A tryptophan in a loop between two strands is the most distinctive residue of this site on a DUF1499 domain-containing protein from Alphaproteobacteria. The binder is a helical minibinder of 90 residues. All structures and binding effects here are predicted by a model, and none is an experimental result.

Target sequence: MPTASGIVDEPGGARGFLPMADAGAGLDRLAALVEATPRATRLAGSVDEGRITWVVRSAVWGFPDYVTAEAGPEGLAVWSRLRYGRSDLGMNRARLEAWFARL

Starting binder sequence: ESLEEAIERDLGERLGLSKEDARIIARAMLALGGEEEARKALRLIKRMMEVAEEKKIPDYGAKDAIIDALREDPKEFVRHAKKRLEELEQ

Structure prediction before any mutation:
Amino acid sequence: MPTASGIVDEPGGARGFLPMADAGAGLDRLAALVEATPRATRLAGSVDEGRITWVVRSAVWGFPDYVTAEAGPEGLAVWSRLRYGRSDLGMNRARLEAWFARL
Amino acid sequence: ESLEEAIERDLGERLGLSKEDARIIARAMLALGGEEEARKALRLIKRMMEVAEEKKIPDYGAKDAIIDALREDPKEFVRHAKKRLEELEQ
């Protein structure tokens, strides 16, 4: 689990952590940003459960990327990754950067 | 013309397919119910690529995702692609 502020690339995805005192409120605000993103749909979870997973689908093919966010005592952890394929060409990192900038 | 050759002709340059990639795709498509069904799937994929070009939507990296999805469940891939194409053409 990431514990330092920042975003780390991995094959087909990215993980990020944003330190904050009220991670539950942060998760709620993140959920609003994710769900305003084109082709994003909540699959499971809730703010009360402290963990939410969404799918974001590509524009032409509809290939799924999964986004999972978890509210912990030290902040908000988010993981965004491809379901299929090997390289996202930086898309998952860019997605996390855009959301984090608005939290 | 063989299915593999048709795949190379229609998709090879656009997706950057190797000969091995084309063989993998052909084998997965044949699992749809034979050569006629496989060729229908090829026409579907070709049409999806045309739509991406028309809409100027980049599809970099689509090769690996297409291959992975076809190998995992070719019938589901076709079902999903048909639905996506209908949505895109509206």
């Amino acid at each position: 689990m990431p514990t330092a502020s920042g975003i780390v690339d991995e094959p087909g995805g990215a993980r990020g952590f944003l330190p904050m005192a009220d991670a539950g409120a942060g998760l709620d605000r993140l959920a609003a940003l994710v769900e305003a993103t084109p082709r994003a749909t909540r699959l499971a979870g809730s703010v009360d459960e402290g963990r939410i997973t969404w799918v974001v689908r590509s524009a032409v093919w509809g290939f799924p990327d999964y986004v999972t966010a978890e509210a912990g005592p030290e902040g908000l952890a988010v993981w965004s990754r491809l379901r299929y394929g090997r390289s996202d060409l930086g898309m998952n990192r860019a997605r996390l950067e855009a959301w984090f900038a608005r939290l | 013309e063989s299915l593999e050759e048709a795949i190379e002709r229609d998709l090879g340059e656009r997706l950057g397919l190797s000969k091995e990639d084309a063989r993998i795709i052909a084998r997965a498509m044949l699992a749809l119910g034979g050569e006629e069904e496989a060729r229908k799937a090829l026409r579907l994929i070709k049409r999806m690529m045309e739509v991406a070009e028309e809409k100027k939507i980049p599809d970099y990296g689509a090769k690996d995702a297409i291959i992975d999805a076809l190998r995992e469940d070719p019938k589901e891939f076709v079902r999903h692609a048909k639905k996506r194409l209908e949505e895109l053409e509206q």

That tryptophan is the target's W61, and at the start it touches the binder's I45, M48, I66, F77 and R84. Beside it lie target V60 and F63, while a second target loop presents R83, Y84, G85 and R86 to the binder's helix 4. Every mutation is in the binder, and each variant is compared with the incumbent, the best design up to that point.

D64→L, in helix 4, is far inferior by the score. The aspartate lies against target G85 and R86 and forms a salt bridge with the arginine, whereas the leucine variant cannot be placed reliably on the target. Leucine is similar in size but uncharged, so the likely cost is the loss of a partner for R86.

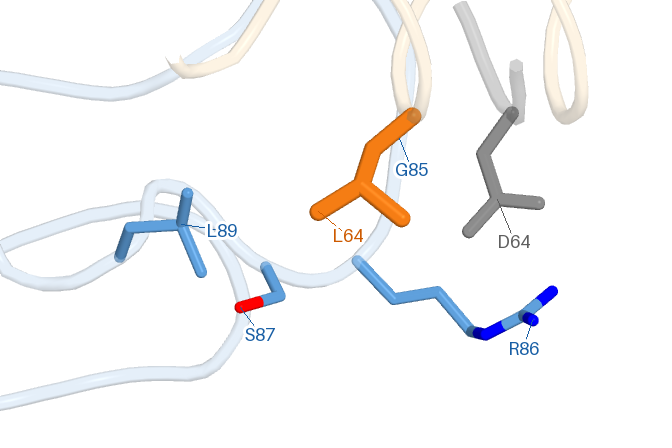
D64→L near target G85, R86, S87 and L89, with the old side chain in gray, the new one in orange and target residues in blue. Here and below, any dashes link polar atoms that lie close in one sampled model; a bond that most other predictions lack is treated as absent in the text.

Pairing I57→K with D68→V also gives a much inferior score. Binder I57, in a loop, rests on target V60. Binder D68, in helix 4, touches target Y84, hydrogen-bonds to the G85 backbone and pairs with R86. The variant has no trustworthy binding mode. Adding charge at a greasy contact and removing it from a polar one could each do harm, and the two effects cannot be separated.

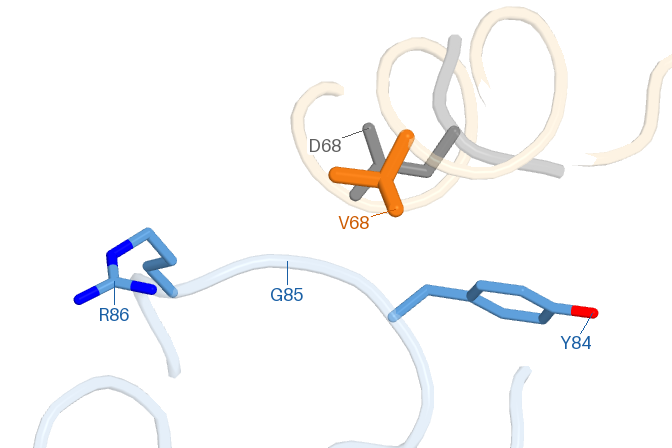
D68→V beside target Y84, G85 and R86.

H80→D, in helix 5, leaves the score essentially unchanged. The histidine hydrogen-bonds to the backbone of target W61, and the aspartate makes no persistent contact. That bond therefore seems dispensable, though the starting design remains the incumbent.

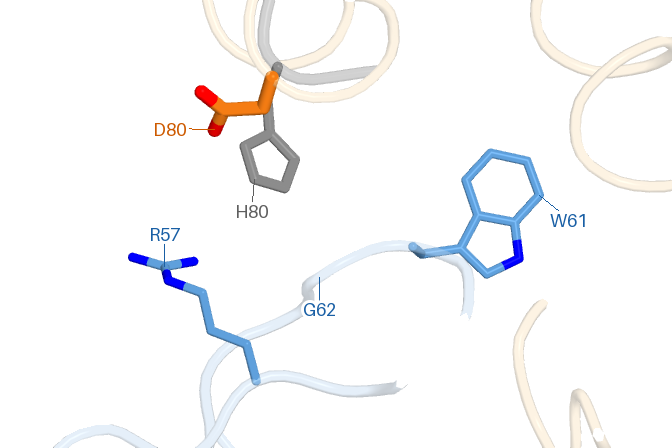
H80→D with target R57, W61 and G62.

With A69→F, in helix 4, the variant is superior by the score and becomes the incumbent. Alanine reaches only target Y84, while phenylalanine touches both Y84 and F63. Binder E72 gives up its hydrogen bond and nonpolar contact with Y84, but a ring that links two target aromatics apparently more than pays for that.

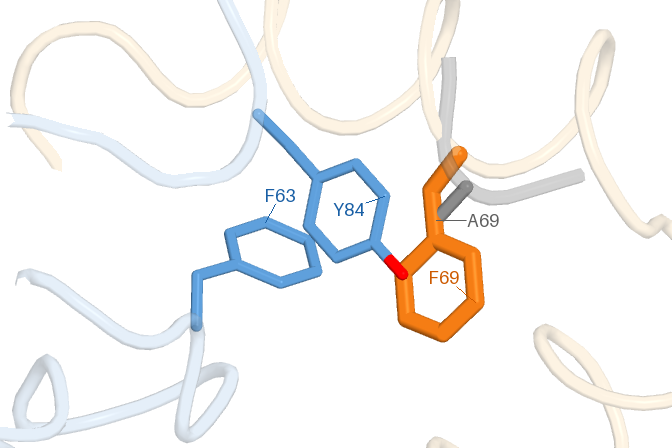
A69→F with target F63 and Y84.

H80→R comes out far inferior to the new incumbent. Here the histidine bonds to the target's W61 backbone and touches G62. The arginine instead lies against target R57, bringing two positive charges together. Since aspartate was tolerated despite losing the same hydrogen bond, repulsion is the more plausible explanation.

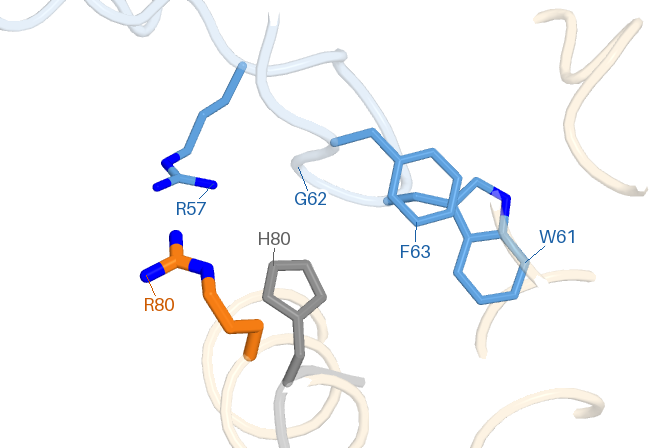
H80→R near target R57, W61, G62 and F63.

The score for E72→M, in helix 4, is inferior by a wide margin. The glutamate's remaining link to the target is a salt bridge with R83, which methionine cannot form, and the model finds no convincing placement for the variant. This suggests that the charge pair matters even without the earlier contacts to target Y84.

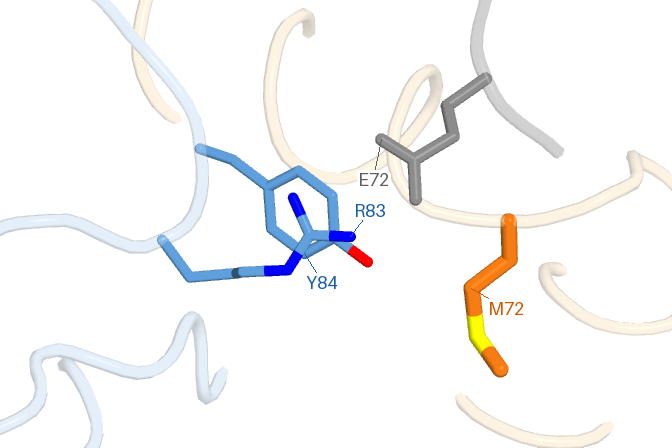
E72→M, overlaid on the earlier design's pose, with target R83 and Y84.

P58→F, in the loop before helix 4, scores as superior and is carried forward. The proline has no lasting contact with the target, and the phenylalanine only grazes A59 and V60. The notable change is next door, where binder D59 now touches and hydrogen-bonds to target S58 and also bonds to the A59 backbone. Meanwhile binder D64, H80 and L88 lose contact with target G85, G62 and V60, respectively. Removing the rigid proline may let the loop settle into a better shape, which would make the benefit mostly indirect.

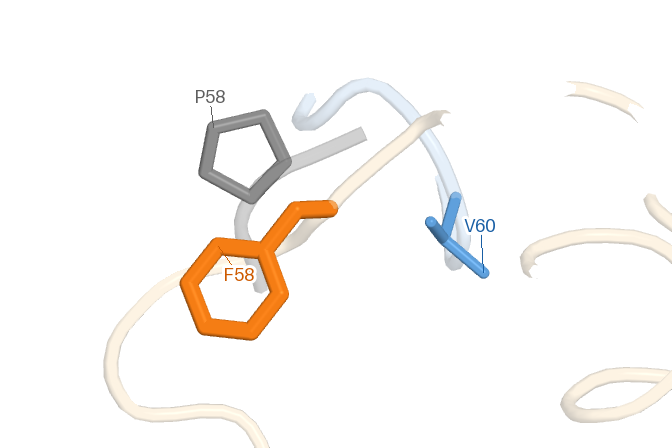
P58→F with target V60.

R84→M, in helix 5, is inferior by the score. The binder's arginine lies along target W61 and hydrogen-bonds to the backbone of A59 and V60. Methionine keeps the W61 contact and adds one with target G62, as does binder H80, but its side chain cannot donate hydrogen bonds. The extra packing appears not to make up for them.

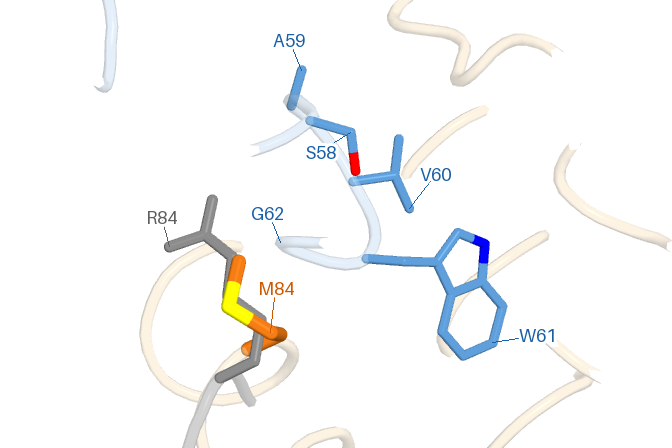
R84→M beside the target segment from S58 to G62.

For R84→W the score is far inferior. The new tryptophan still touches target W61 and bonds to the V60 backbone, but the bond to A59 is gone. Binder I45 loses target W61, and binder M48 and A52 lose V60, although A52 picks up W61 and binder D64 gains contacts with target G85 and R86. The bulky ring probably disturbs the way helix 3 meets the target loop.

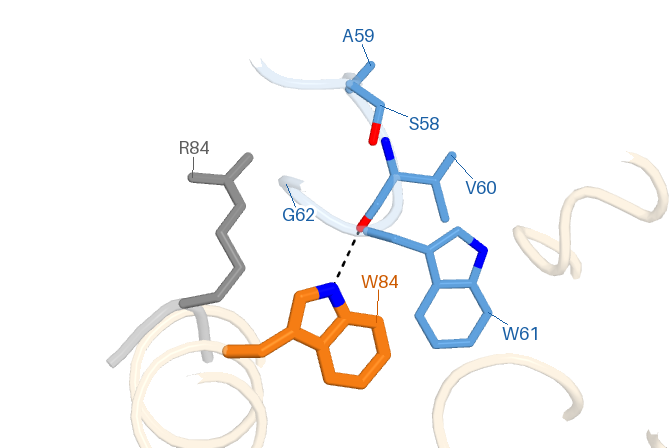
R84→W with target S58, A59, V60, W61 and G62.

D68→L proves greatly inferior to the incumbent. At this stage the aspartate's contact is its hydrogen bond to the backbone of target G85. Leucine replaces that with nonpolar contact to Y84 and G85, while binder A65 loses target Y84 and binder E72 regains its bond to it. An exposed backbone group likely needs a polar partner here, which would also fit the earlier variant containing D68→V.

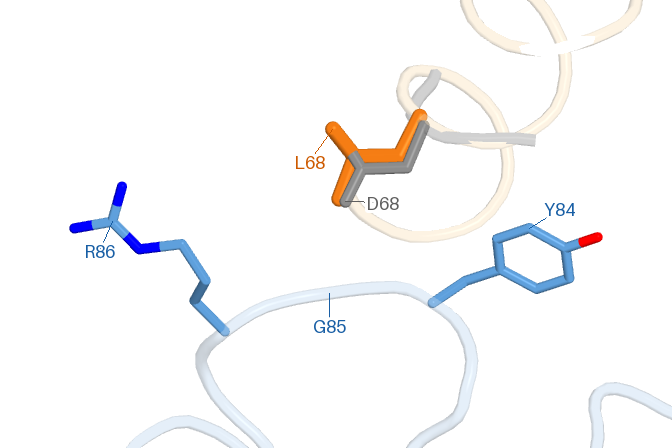
D68→L near target Y84, G85 and R86.

M48→V, in helix 3, scores about level with the incumbent and is not kept. Methionine touches target V60 and W61, and the shorter valine touches only W61. Reaching V60 from this position seems to add little.

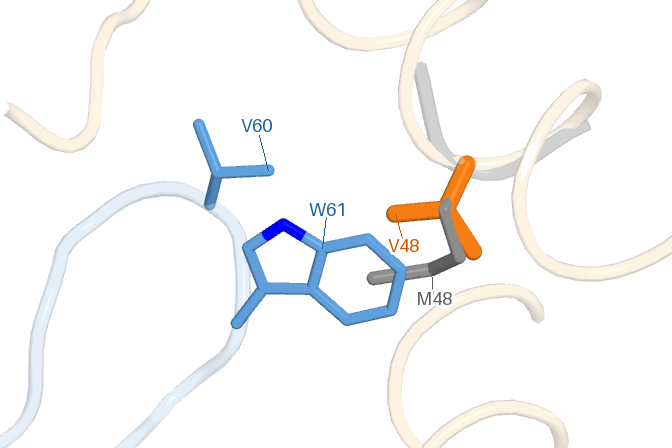
M48→V with target V60 and W61.

Together, D59→Y and F69→V make a variant that is far inferior by the score. Binder D59 nestles against the target loop, bonding to S58 and to the backbone of A59, V60 and W61, while binder F69 spans target F63 and Y84. With both replaced, the predicted arrangement is too uncertain to read. Tyrosine is a poor substitute for a compact carboxylate and valine lacks the ring's reach, but neither can be blamed alone.

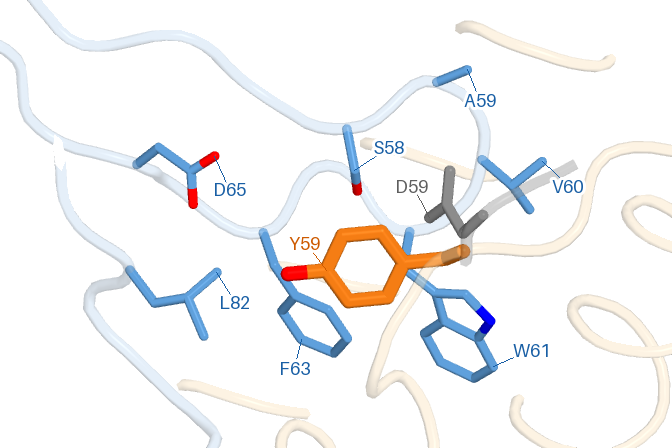
D59→Y near the target's S58 to W61 segment, F63, D65 and L82.

I57→L makes no real difference to the score, so isoleucine stays. It sits against target A59 and V60, which leucine merely brushes. This loop position apparently accepts a looser hydrophobic fit.

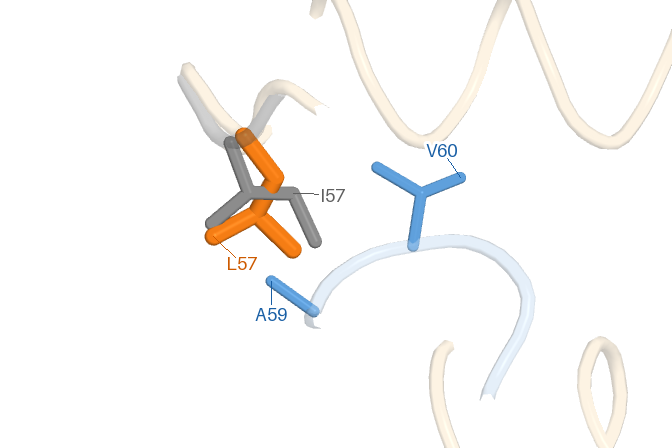
I57→L with target A59 and V60.

The combination of M48→T and A65→Q is superior by the score and takes over as incumbent. Threonine keeps target W61 and lets go of V60, much as valine did. In helix 4, glutamine touches the same target F63 and Y84 as alanine, and binder H80 gains a contact with F63. The longer side chain may cover those rings more fully, but the contacts give no clear explanation, and this variant alone cannot divide the credit.

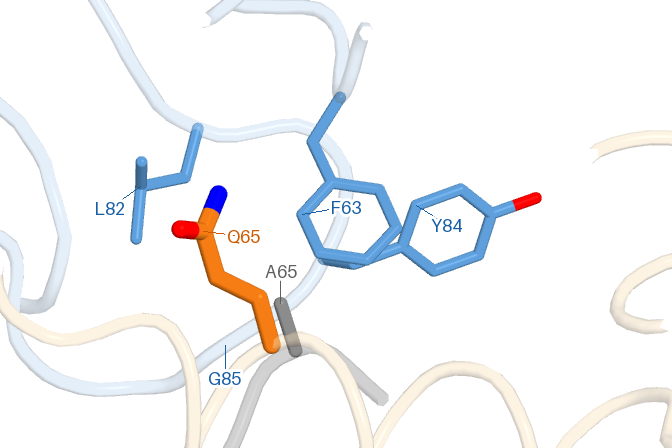
A65→Q with target F63, L82, Y84 and G85.

Q65→I plus R84→L yields a far inferior score. Isoleucine retains target F63 and Y84. Leucine touches target V60 and W61 but lacks the arginine's hydrogen bonds to the loop backbone. Binder F77 and H80 both lose target F63, while binder E72 gains a contact with Y84. The result agrees with the other replacements of binder R84, although a branched residue at binder position 65 could contribute too.

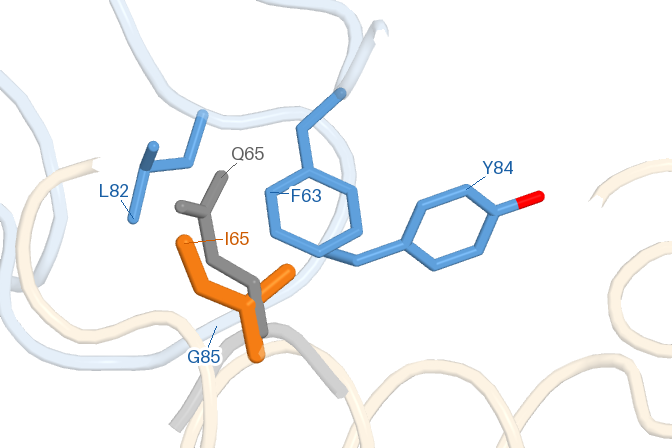
Q65→I near target F63, L82, Y84 and G85.

D59→E is neither superior nor inferior by the score, and the aspartate is retained. Glutamate preserves the packing against the target loop and the bonds to S58 and the V60 and W61 backbone. It drops the bond to target A59, and binder R84 gains a contact with V60. Either length of carboxylate seems able to serve this loop.

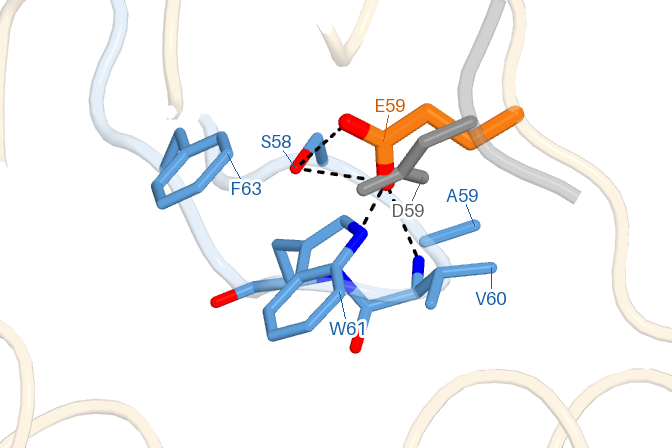
D59→E with target S58, A59, V60, W61 and F63.

T48→V roughly ties with the incumbent, which stays in place. Both side chains touch target W61, and binder R84 again picks up V60, so the threonine hydroxyl looks unimportant. Because valine also matched methionine here, the earlier gain from the paired mutations more likely came from A65→Q.

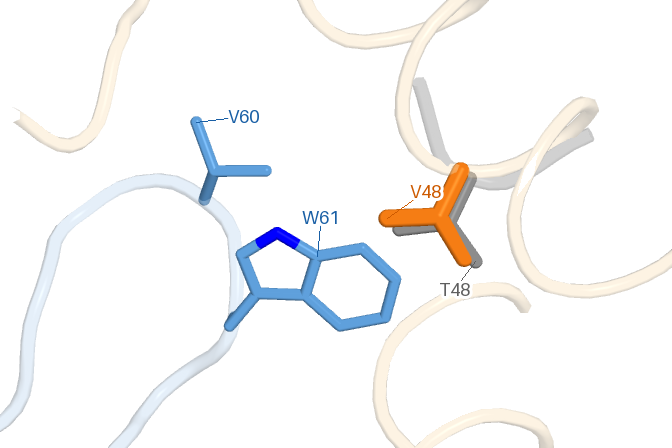
T48→V with target V60 and W61.

By the score, F77→R in helix 5 is far inferior. The phenylalanine lies against both target W61 and F63, and the arginine variant has no dependable position on the target. Arginine can stack on aromatic rings, but putting a charge into this hydrophobic cluster probably costs more than stacking returns.

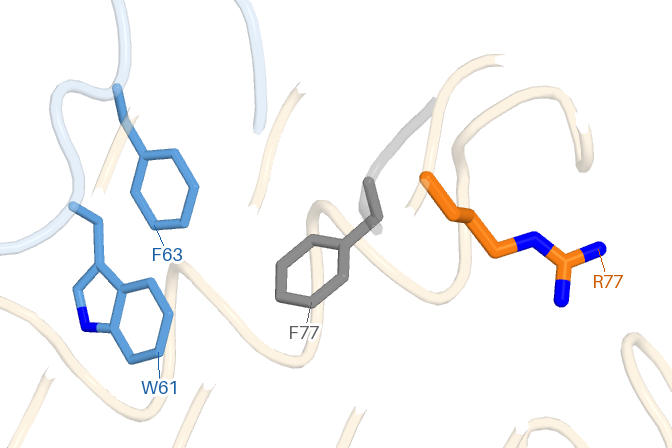
F77→R, superimposed on the earlier design's pose, with target W61 and F63.

The best design overall carries M48→T, P58→F, A65→Q and A69→F. It is far superior to the start by the score, and its interface is predicted with confidence.

Final binder sequence: ESLEEAIERDLGERLGLSKEDARIIARAMLALGGEEEARKALRLIKRTMEVAEEKKIFDYGAKDQIIDFLREDPKEFVRHAKKRLEELEQ

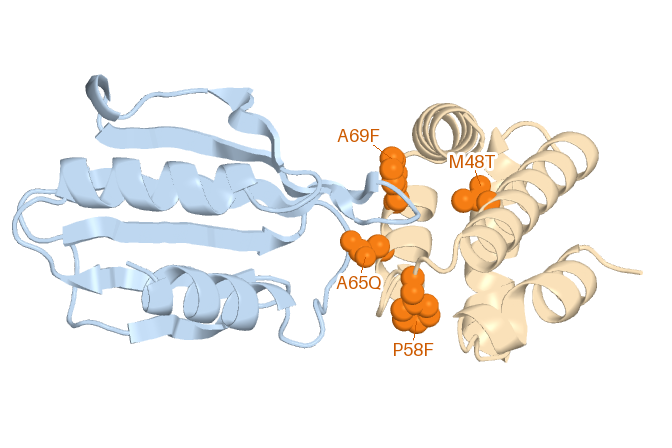
The whole final complex, with the target in pale blue, the binder in pale orange and side chains that differ from the start as orange spheres.

For this target, the predictions favor a largely hydrophobic cradle for its aromatic residues. Binder I45, M49, I66 and F77 surround target W61, and rings at binder positions 77 and 69 connect W61 to F63 and F63 to Y84. Glutamine appears to suit binder position 65, beside the same F63 and Y84. Binder position 48 accepts methionine, valine or threonine, and position 57 takes isoleucine or leucine.

Around that core, the predictions favor specific polar partners. The target's S58 to W61 stretch is best served by arginine at binder position 84 and a carboxylate at 59, with phenylalanine preferred over proline at 58. Along helix 4, binder D68 bonds to the target's G85 backbone and binder E72 pairs with target R83. Binder D64 is also worth keeping, though it was tested only in the starting design and its salt bridge to target R86 is absent from the final model.

The changes to avoid are hydrophobic replacements at binder positions 64, 68, 72 and 84, and arginine at binder position 77 in the aromatic cluster or at 80 next to target R57. Added nonpolar contact is predicted to help where it meets the target's rings, but not at the expense of a key salt bridge or backbone hydrogen bond.